A tryptophan sits in a loop on the surface of bacterial thioredoxin, just ahead of the two cysteines that this small redox protein uses to reduce disulfides. That surface is the target for our binder, a 70-residue protein of three helices.

The target sequence: MDVSSETFETDVIERSREVPVIVDFWAPWCGPCHMLAPVLEREVERRGGAVELVKVNIDDNPDIARRFAISGIPAVKAFSDGAVVKEFVGAVPPVVVAGFLDALRDEVAA

The starting binder: GKSAREIVKEYSEEIEEAFRKNPKEGLRIALFHYKAMIRIAREHDDEDLENLLRANEKSSKRALEELENQ

Predicted structure:
Amino acid sequence: MDVSSETFETDVIERSREVPVIVDFWAPWCGPCHMLAPVLEREVERRGGAVELVKVNIDDNPDIARRFAISGIPAVKAFSDGAVVKEFVGAVPPVVVAGFLDALRDEVAA
Amino acid sequence: GKSAREIVKEYSEEIEEAFRKNPKEGLRIALFHYKAMIRIAREHDDEDLENLLRANEKSSKRALEELENQ
Repeated sequence: MDVSSETFETDVIERSREVPVIVDFWAPWCGPCHMLAPVLEREVERRGGAVELVKVNIDDNPDIARRFAISGIPAVKAFSDGAVVKEFVGAVPPVVVAGFLDALRDEVAA
Repeated sequence: GKSAREIVKEYSEEIEEAFRKNPKEGLRIALFHYKAMIRIAREHDDEDLENLLRANEKSSKRALEELENQ
């Protein structure tokens, strides 16, 4: 799902009070972003709705990029209860993505 | 005139299409264009975009080297 400045509060901040929302900050020119996206999609899908994935194009939404101090992409931030609770930068291997998502279960449950 | 971000977005279709073919081709096409995109960002004084592009050039080079060594 693509999220913009107009929908960020509803689809990320408010939504993250019901289920963790993973935000993939990317740009079309970003080579490693295209490598990470299918891994994120697959790992989120495997968790059957326990987390949700959305994408923010930083070229179209520079205000969101500034708000969250995006200084490298791909950047992935997990939101819970309206706040960032975990994050990473770079096209990491699938095992690292899986560990990131699994650690979110522990953060939310605590 | 166009902003640096509008000009850089014009490269996006070629890069995205190359990634649809395969990751190595996608990285090669992106790397071919990064120098021009960085120059455009610098010429328009878009420091944030310039820094993002420079970091992405480095990570794309490492990713391509890794795929070529498999």

Every structure and effect here comes from a structural model, and is a plausible but untested prediction.

The tryptophan is the target's W29, and all three binder helices touch it. To one side lie the target's G31, P32, H34 and M35, to another its loop from I70 to I73, and nearby its acidic D59 and D60. Each variant makes replacements in the current lead, the best binder so far, which at first is the starting design.

If we make L53I, do we lose affinity? Prediction: no, affinity is kept. Leucine and isoleucine at this position on the binder's third helix both rest against the target's W29, and the binder's Y34 now leans on that ring too. Either hydrophobic shape seems to serve, and we keep the starting design.

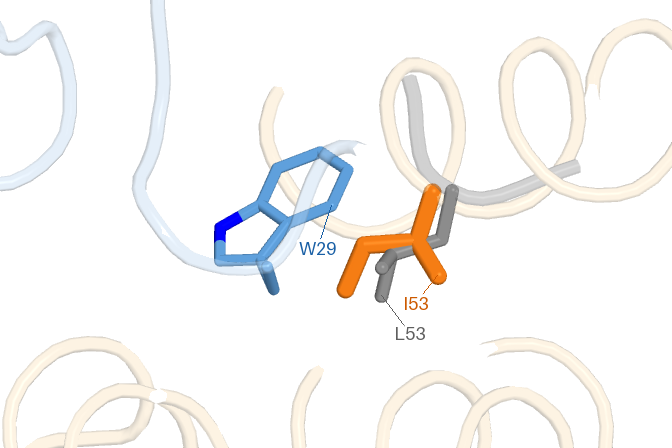
L53I beside the target's W29, with the old side chain in gray, the new one in orange and target residues in blue. Each close-up shows one of several predicted models, with close polar atoms joined by dashes; the discussion ignores those that don't recur across predictions.

Compared with the current lead, does the A63M version show improved binding? Prediction: yes, binding improves. Alanine, farther along the third helix, touches only the target's M35. Methionine reaches P32 as well, and the binder's P23 also settles against M35. A long, flexible, nonpolar side chain probably covers this hydrophobic patch better than a methyl group can. A63M is carried forward.

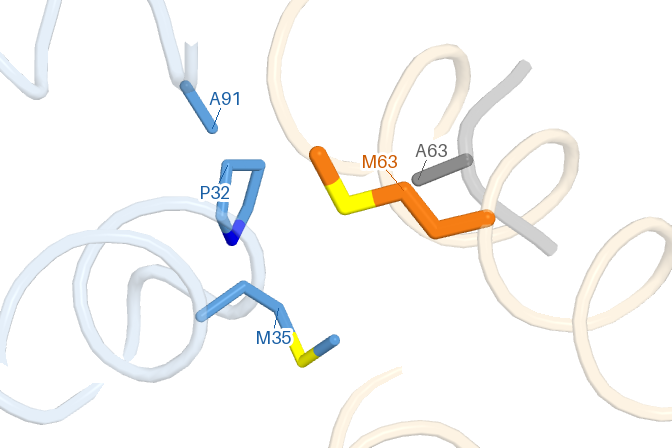
A63M with the target's P32, M35 and A91.

Is the binder any worse after L53I/A55M? Prediction: no, it binds better. Position 53 stays on the target's W29, while position 55, which had no steady contact, now lies against the target's G72. Glycine leaves its backbone exposed, so a methionine can approach closely. Elsewhere, the binder's S59 meets the target's P32, and the binder's L49 leaves W29. It is tempting to credit A55M, but we have not seen it alone. Both replacements enter the lead.

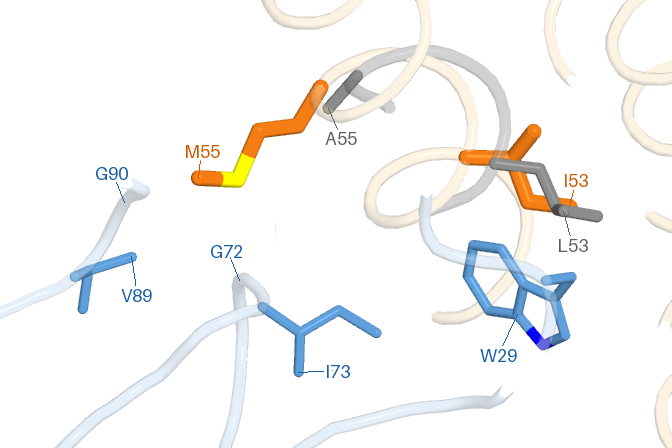
A55M and L53I with the target's W29, G72, I73, V89 and G90.

Is R5Y/S59F a gain-of-affinity pair? Prediction: no, it greatly reduces affinity. On the first helix, R5 has no steady partner in this lead, and tyrosine there touches the target's D59. On the third, phenylalanine takes over serine's contact with the target's P32. The first change removes a positive charge near an acid, and the second may crowd a close approach, but we cannot separate them. The lead stands.

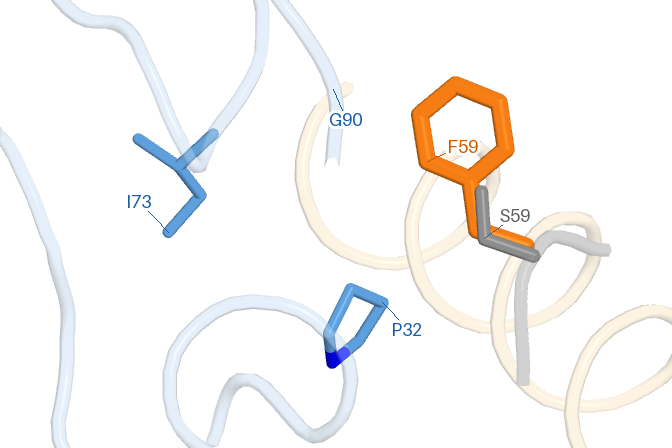
S59F with the target's P32, I73 and G90.

Does S12R bring about stronger binding than that of the current lead? Prediction: no, binding weakens sharply. Serine on the first helix sits against the target's P28. Arginine keeps that contact and adds a salt bridge to the target's D60, so the contacts alone do not explain the loss. Perhaps the position is too tight for so long a side chain. We keep serine.

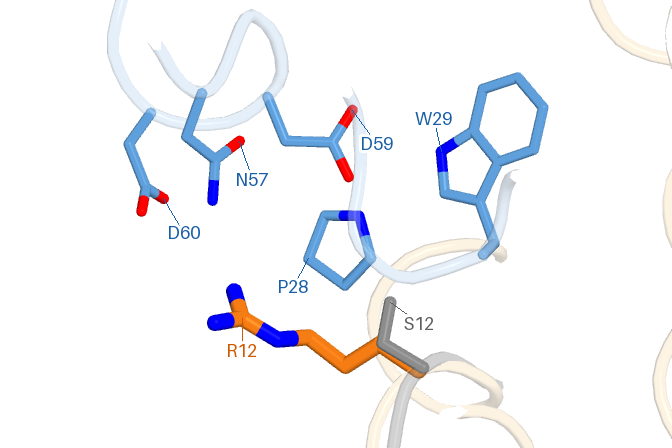
S12R with the target's P28, W29, N57, D59 and D60.

Does the Y34I variant bind the target more tightly than the current lead? Prediction: no, binding is much weaker. Tyrosine reaches from the second helix to pack against the target's W29 and hydrogen bond with the backbone of W29 and G31. Isoleucine, shorter and without a hydroxyl, makes no steady contact. The binder's M55 and N56 also lose their hold on the target's G72 and P32, although its R5 gains partners around the target's D59. Tyrosine stays.

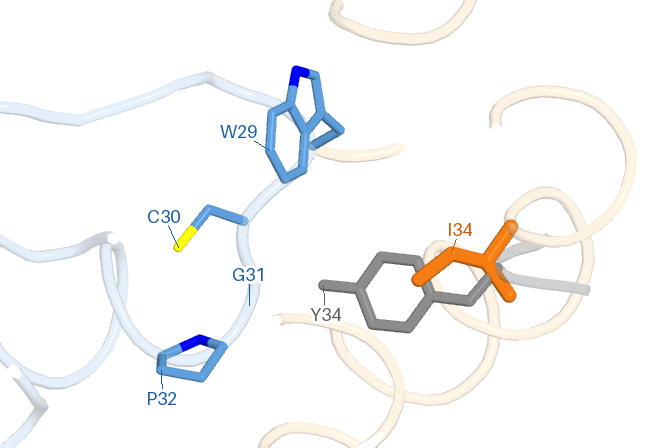
Y34I with the target's W29, C30, G31 and P32.

If we make M63K, do we lose affinity? Prediction: yes, affinity falls steeply. In the current lead, the methionine lies across the target's P32, M35 and A91. Lysine trades all that packing for a hydrogen bond to the backbone of A91, and the binder's N56 and S59 come away from P32. A charged tip apparently suits this nonpolar patch poorly, so we set it aside.

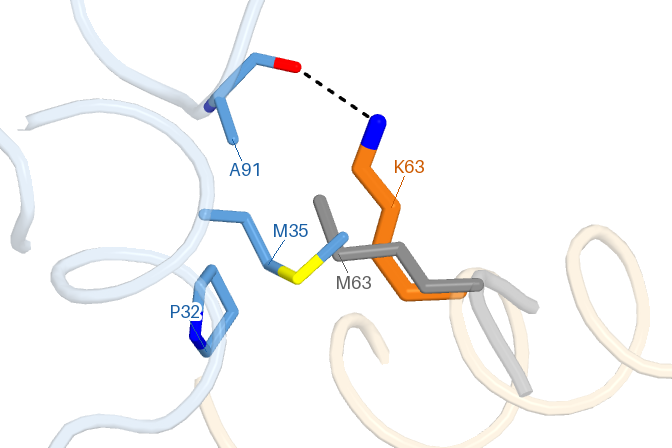
M63K with the target's P32, M35 and A91.

Set beside the current lead, does the M63A version bind better? Prediction: no, binding declines greatly. Alanine has no steady contact with the patch that methionine covers, and the binder's S59 again slips off the target's P32. Since alanine is uncharged, we can infer that the position needs reach as well as nonpolar character. Methionine remains.

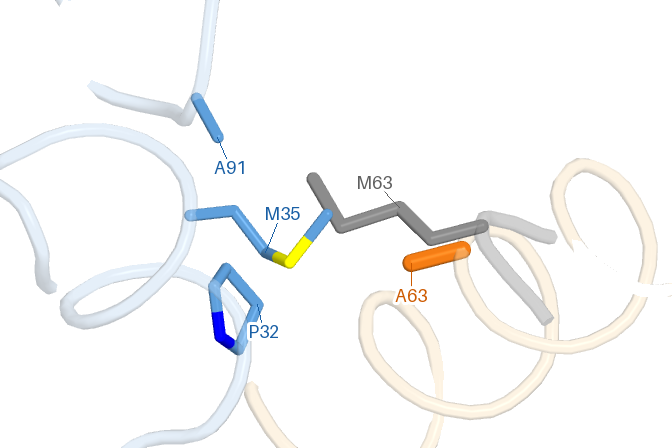
M63A with the target's P32, M35 and A91.

Is the binder worse after F19R/M63L? Prediction: yes, it binds far worse. Phenylalanine on the first helix covers the target's G31, H34 and M35, whereas arginine touches only H34. Leucine at 63 holds the target's P32 and M35 but misses A91. Packing also disappears at the binder's E16, Y34 and S59. Both replacements shrink nonpolar coverage, so either could be responsible, and neither is kept.

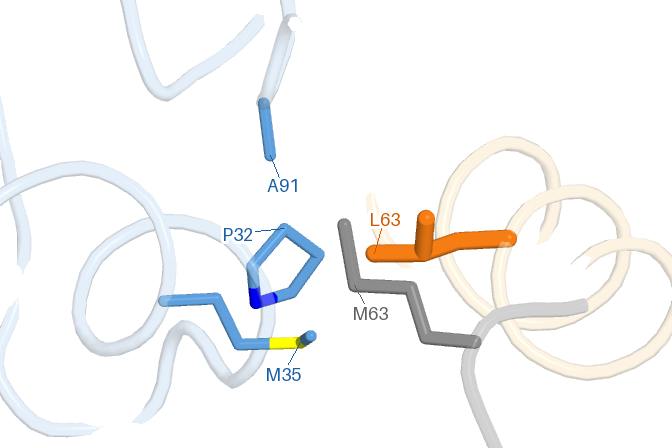
M63L with the target's P32, M35 and A91.

Is I53L/S60F a gain-of-affinity change? Prediction: no, affinity drops a long way. Position 53 still meets the target's W29. Serine 60, on the third helix, only grazes the target's G31 and P32, while phenylalanine presses on both and on M35. Around it, the binder's P23 loses M35 and its L27 shifts from G31 to M35. Given the earlier tolerance at 53, crowding by the ring is a reasonable suspicion, though unproven. The lead is unchanged.

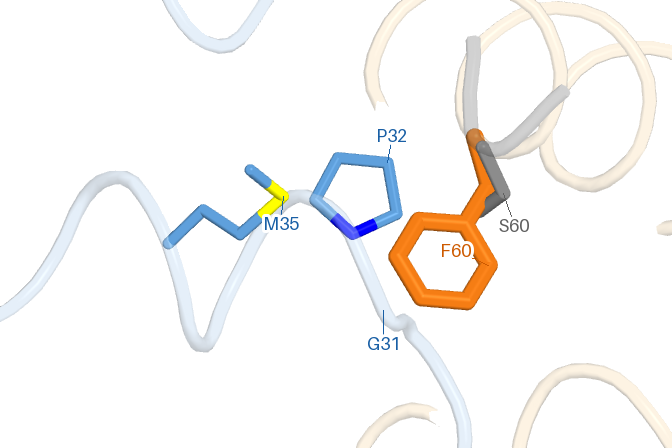
S60F with the target's G31, P32 and M35.

Does Y34S/L52G bring about stronger binding? Prediction: no, binding roughly matches the current lead. Serine gives up the tyrosine's packing and hydrogen bonds at the target's W29 and G31. Glycine, on the third helix, gives up leucine's contacts with the target's S71 and G72. The binder's D48 picks up S71 and its L49 returns to W29, but its N56 stops packing on W29 and C30. These contacts do not explain why so much can go at so little cost, and they warn us against calling Y34 indispensable. We stay with the lead.

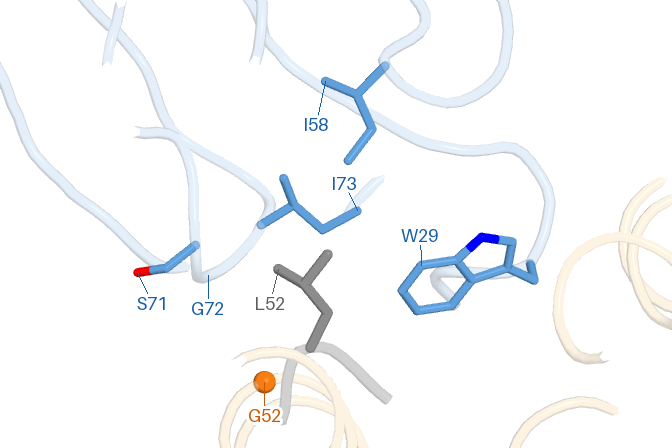
L52G with the target's W29, I58, S71, G72 and I73.

Does the L27I/L52F variant bind more tightly than the current lead? Prediction: no, binding is far weaker. On the second helix, isoleucine loses the contact that leucine makes with the target's G31. Phenylalanine at 52 keeps the target's S71 and G72 and adds W29, I58 and I70, while the binder's N56 and S59 leave the target's P32. The loosening around G31 and P32 may outweigh the ring's new packing, but we cannot assign the loss to one replacement. Neither is adopted.

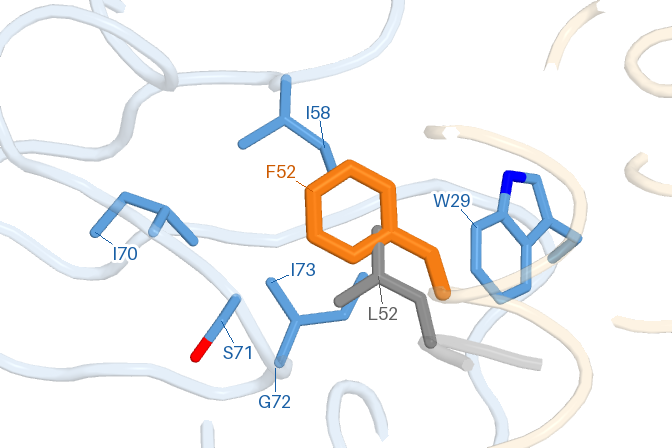
L52F with the target's W29, I58, I70, S71, G72 and I73.

If we make F19M/E57Q, do we lose affinity? Prediction: yes, affinity falls. Methionine touches the same target residues as phenylalanine, G31, H34 and M35, and position 57 on the third helix has no steady contact before or after. The binder's N56 and S59 again lose the target's P32. A flexible chain may be a poor substitute for a flat ring, though removing the charge at 57 could also matter. The lead holds.

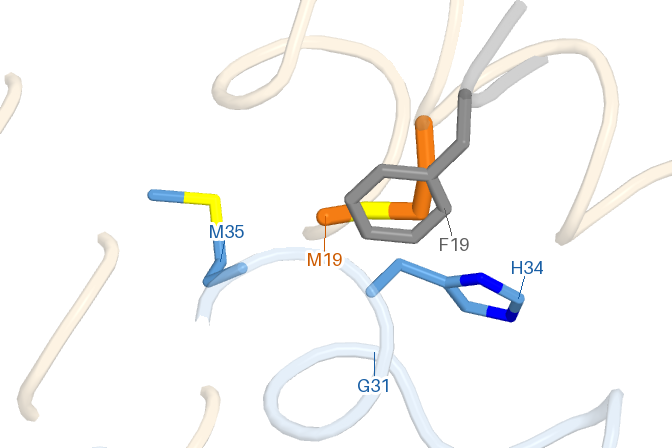
F19M with the target's G31, H34 and M35.

Compared with the current lead, has the M37R version improved? Prediction: no, binding declines severely. Both side chains reach from the second helix to the target's W29, and arginine adds a salt bridge to the target's D59. However, the binder's K9 loses both its contact with D59 and its salt bridge to D60, and its V8 leaves W29. The new charge seems to displace an existing arrangement, so we keep methionine.

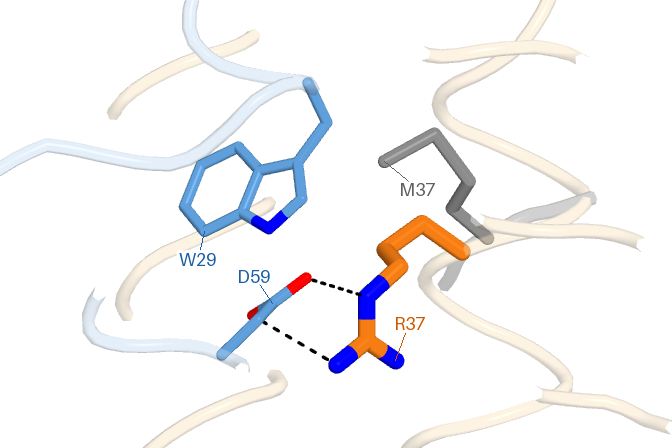
M37R with the target's W29 and D59, the old binder laid onto the new pose.

Is the binder worse after L27F/L52Y? Prediction: no, it binds better. Phenylalanine at 27 keeps the target's G31 and extends to M35. Tyrosine at 52 touches the same target residues that phenylalanine did there, W29, I58, I70, S71 and G72, and also hydrogen bonds to the backbone of I70. The binder's R5 engages the target's I58 backbone and D59, while its V8, K9 and S59 each give up some packing. The contrast with L27I/L52F could come from the hydroxyl, from better coverage at 27, or from both. The pair is carried forward.

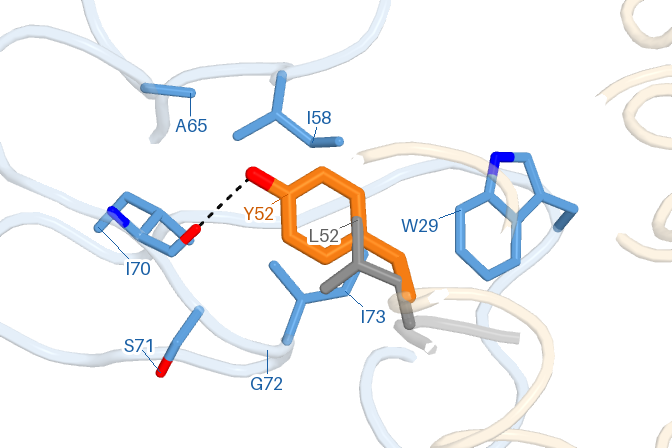
L52Y with the target's W29, I58, A65, I70, S71, G72 and I73.

Is F19A a gain-of-affinity replacement? Prediction: no, it reduces affinity drastically. In this lead the ring covers the target's G31 and H34, and alanine retains only H34. The binder's V8 and S12 gain contacts with the target's W29, but across the interface the binder's Y52 and M55 lose the target's G72, and N56 loses P32. This single change suggests that the ring helps seat the whole binder. It stays.

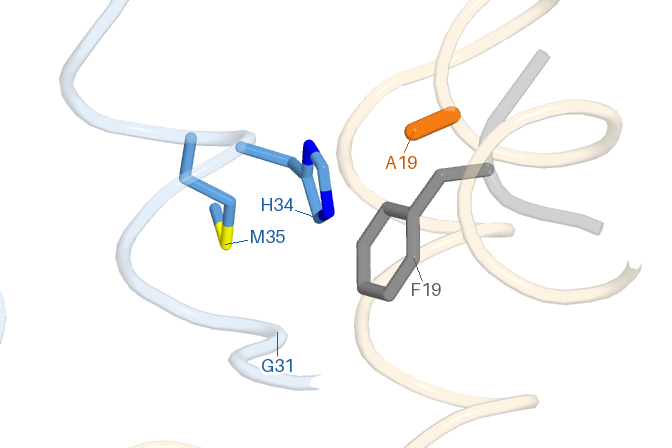
F19A with the target's G31, H34 and M35.

Does E16K bring about stronger binding than that of the current lead? Prediction: no, binding is about level. Glutamate on the first helix touches the target's P28 and H34, and lysine touches only H34. Neither forms a salt bridge, which may be why reversing the charge matters so little. We keep glutamate.

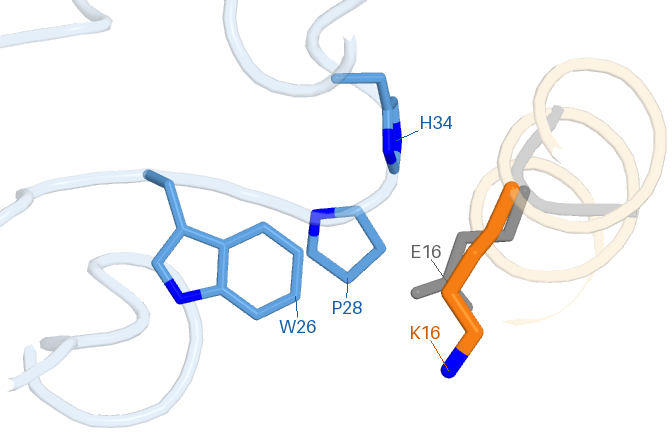
E16K with the target's W26, P28 and H34.

The best design overall therefore carries L27F/L52Y/L53I/A55M/A63M. It is predicted to bind far better than the start, and its interface is modelled with confidence.

The final binder: GKSAREIVKEYSEEIEEAFRKNPKEGFRIALFHYKAMIRIAREHDDEDLENYIRMNEKSSKRMLEELENQ

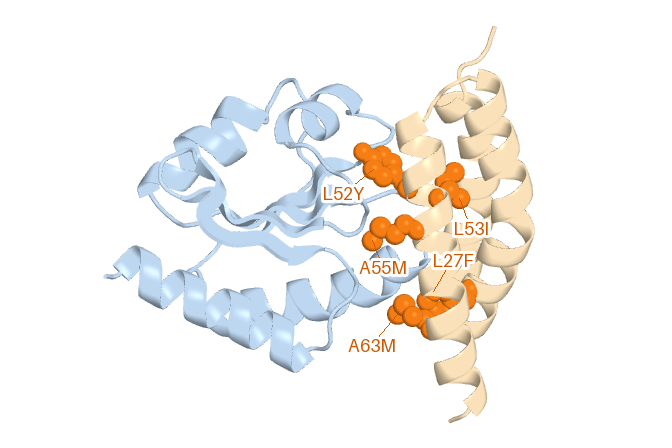
The whole final complex, with the target in pale blue, the binder in pale orange and side chains that differ from the start as orange spheres.

So what does this target want? The predictions favor a largely nonpolar cradle around its W29, built from the binder's I15, Y34, M37, L49, Y52 and I53, with N56 hydrogen bonding to the target's I73 backbone. For the target's surface from G31 to M35, the clearest preferences are phenylalanine at binder position 19 and methionine at 63. They also favor aromatic rings at 27 and 52 together, with the tyrosine hydroxyl reaching the target's I70 backbone, and methionine at 55 alongside isoleucine at 53. Charge fits at the rim, where the binder's R5, K9 and D48 pair with the target's D59, D60 and R66, and position 16 accepts either sign.

The predictions disfavor arginine at binder positions 12 and 37, even though each makes a salt bridge, along with lysine or alanine at 63 and alanine at 19. Isoleucine at 34 also fares poorly, although serine there is tolerated together with glycine at 52. On the weaker evidence of paired replacements, positions 59 and 60, which face the target's P32, are best left small.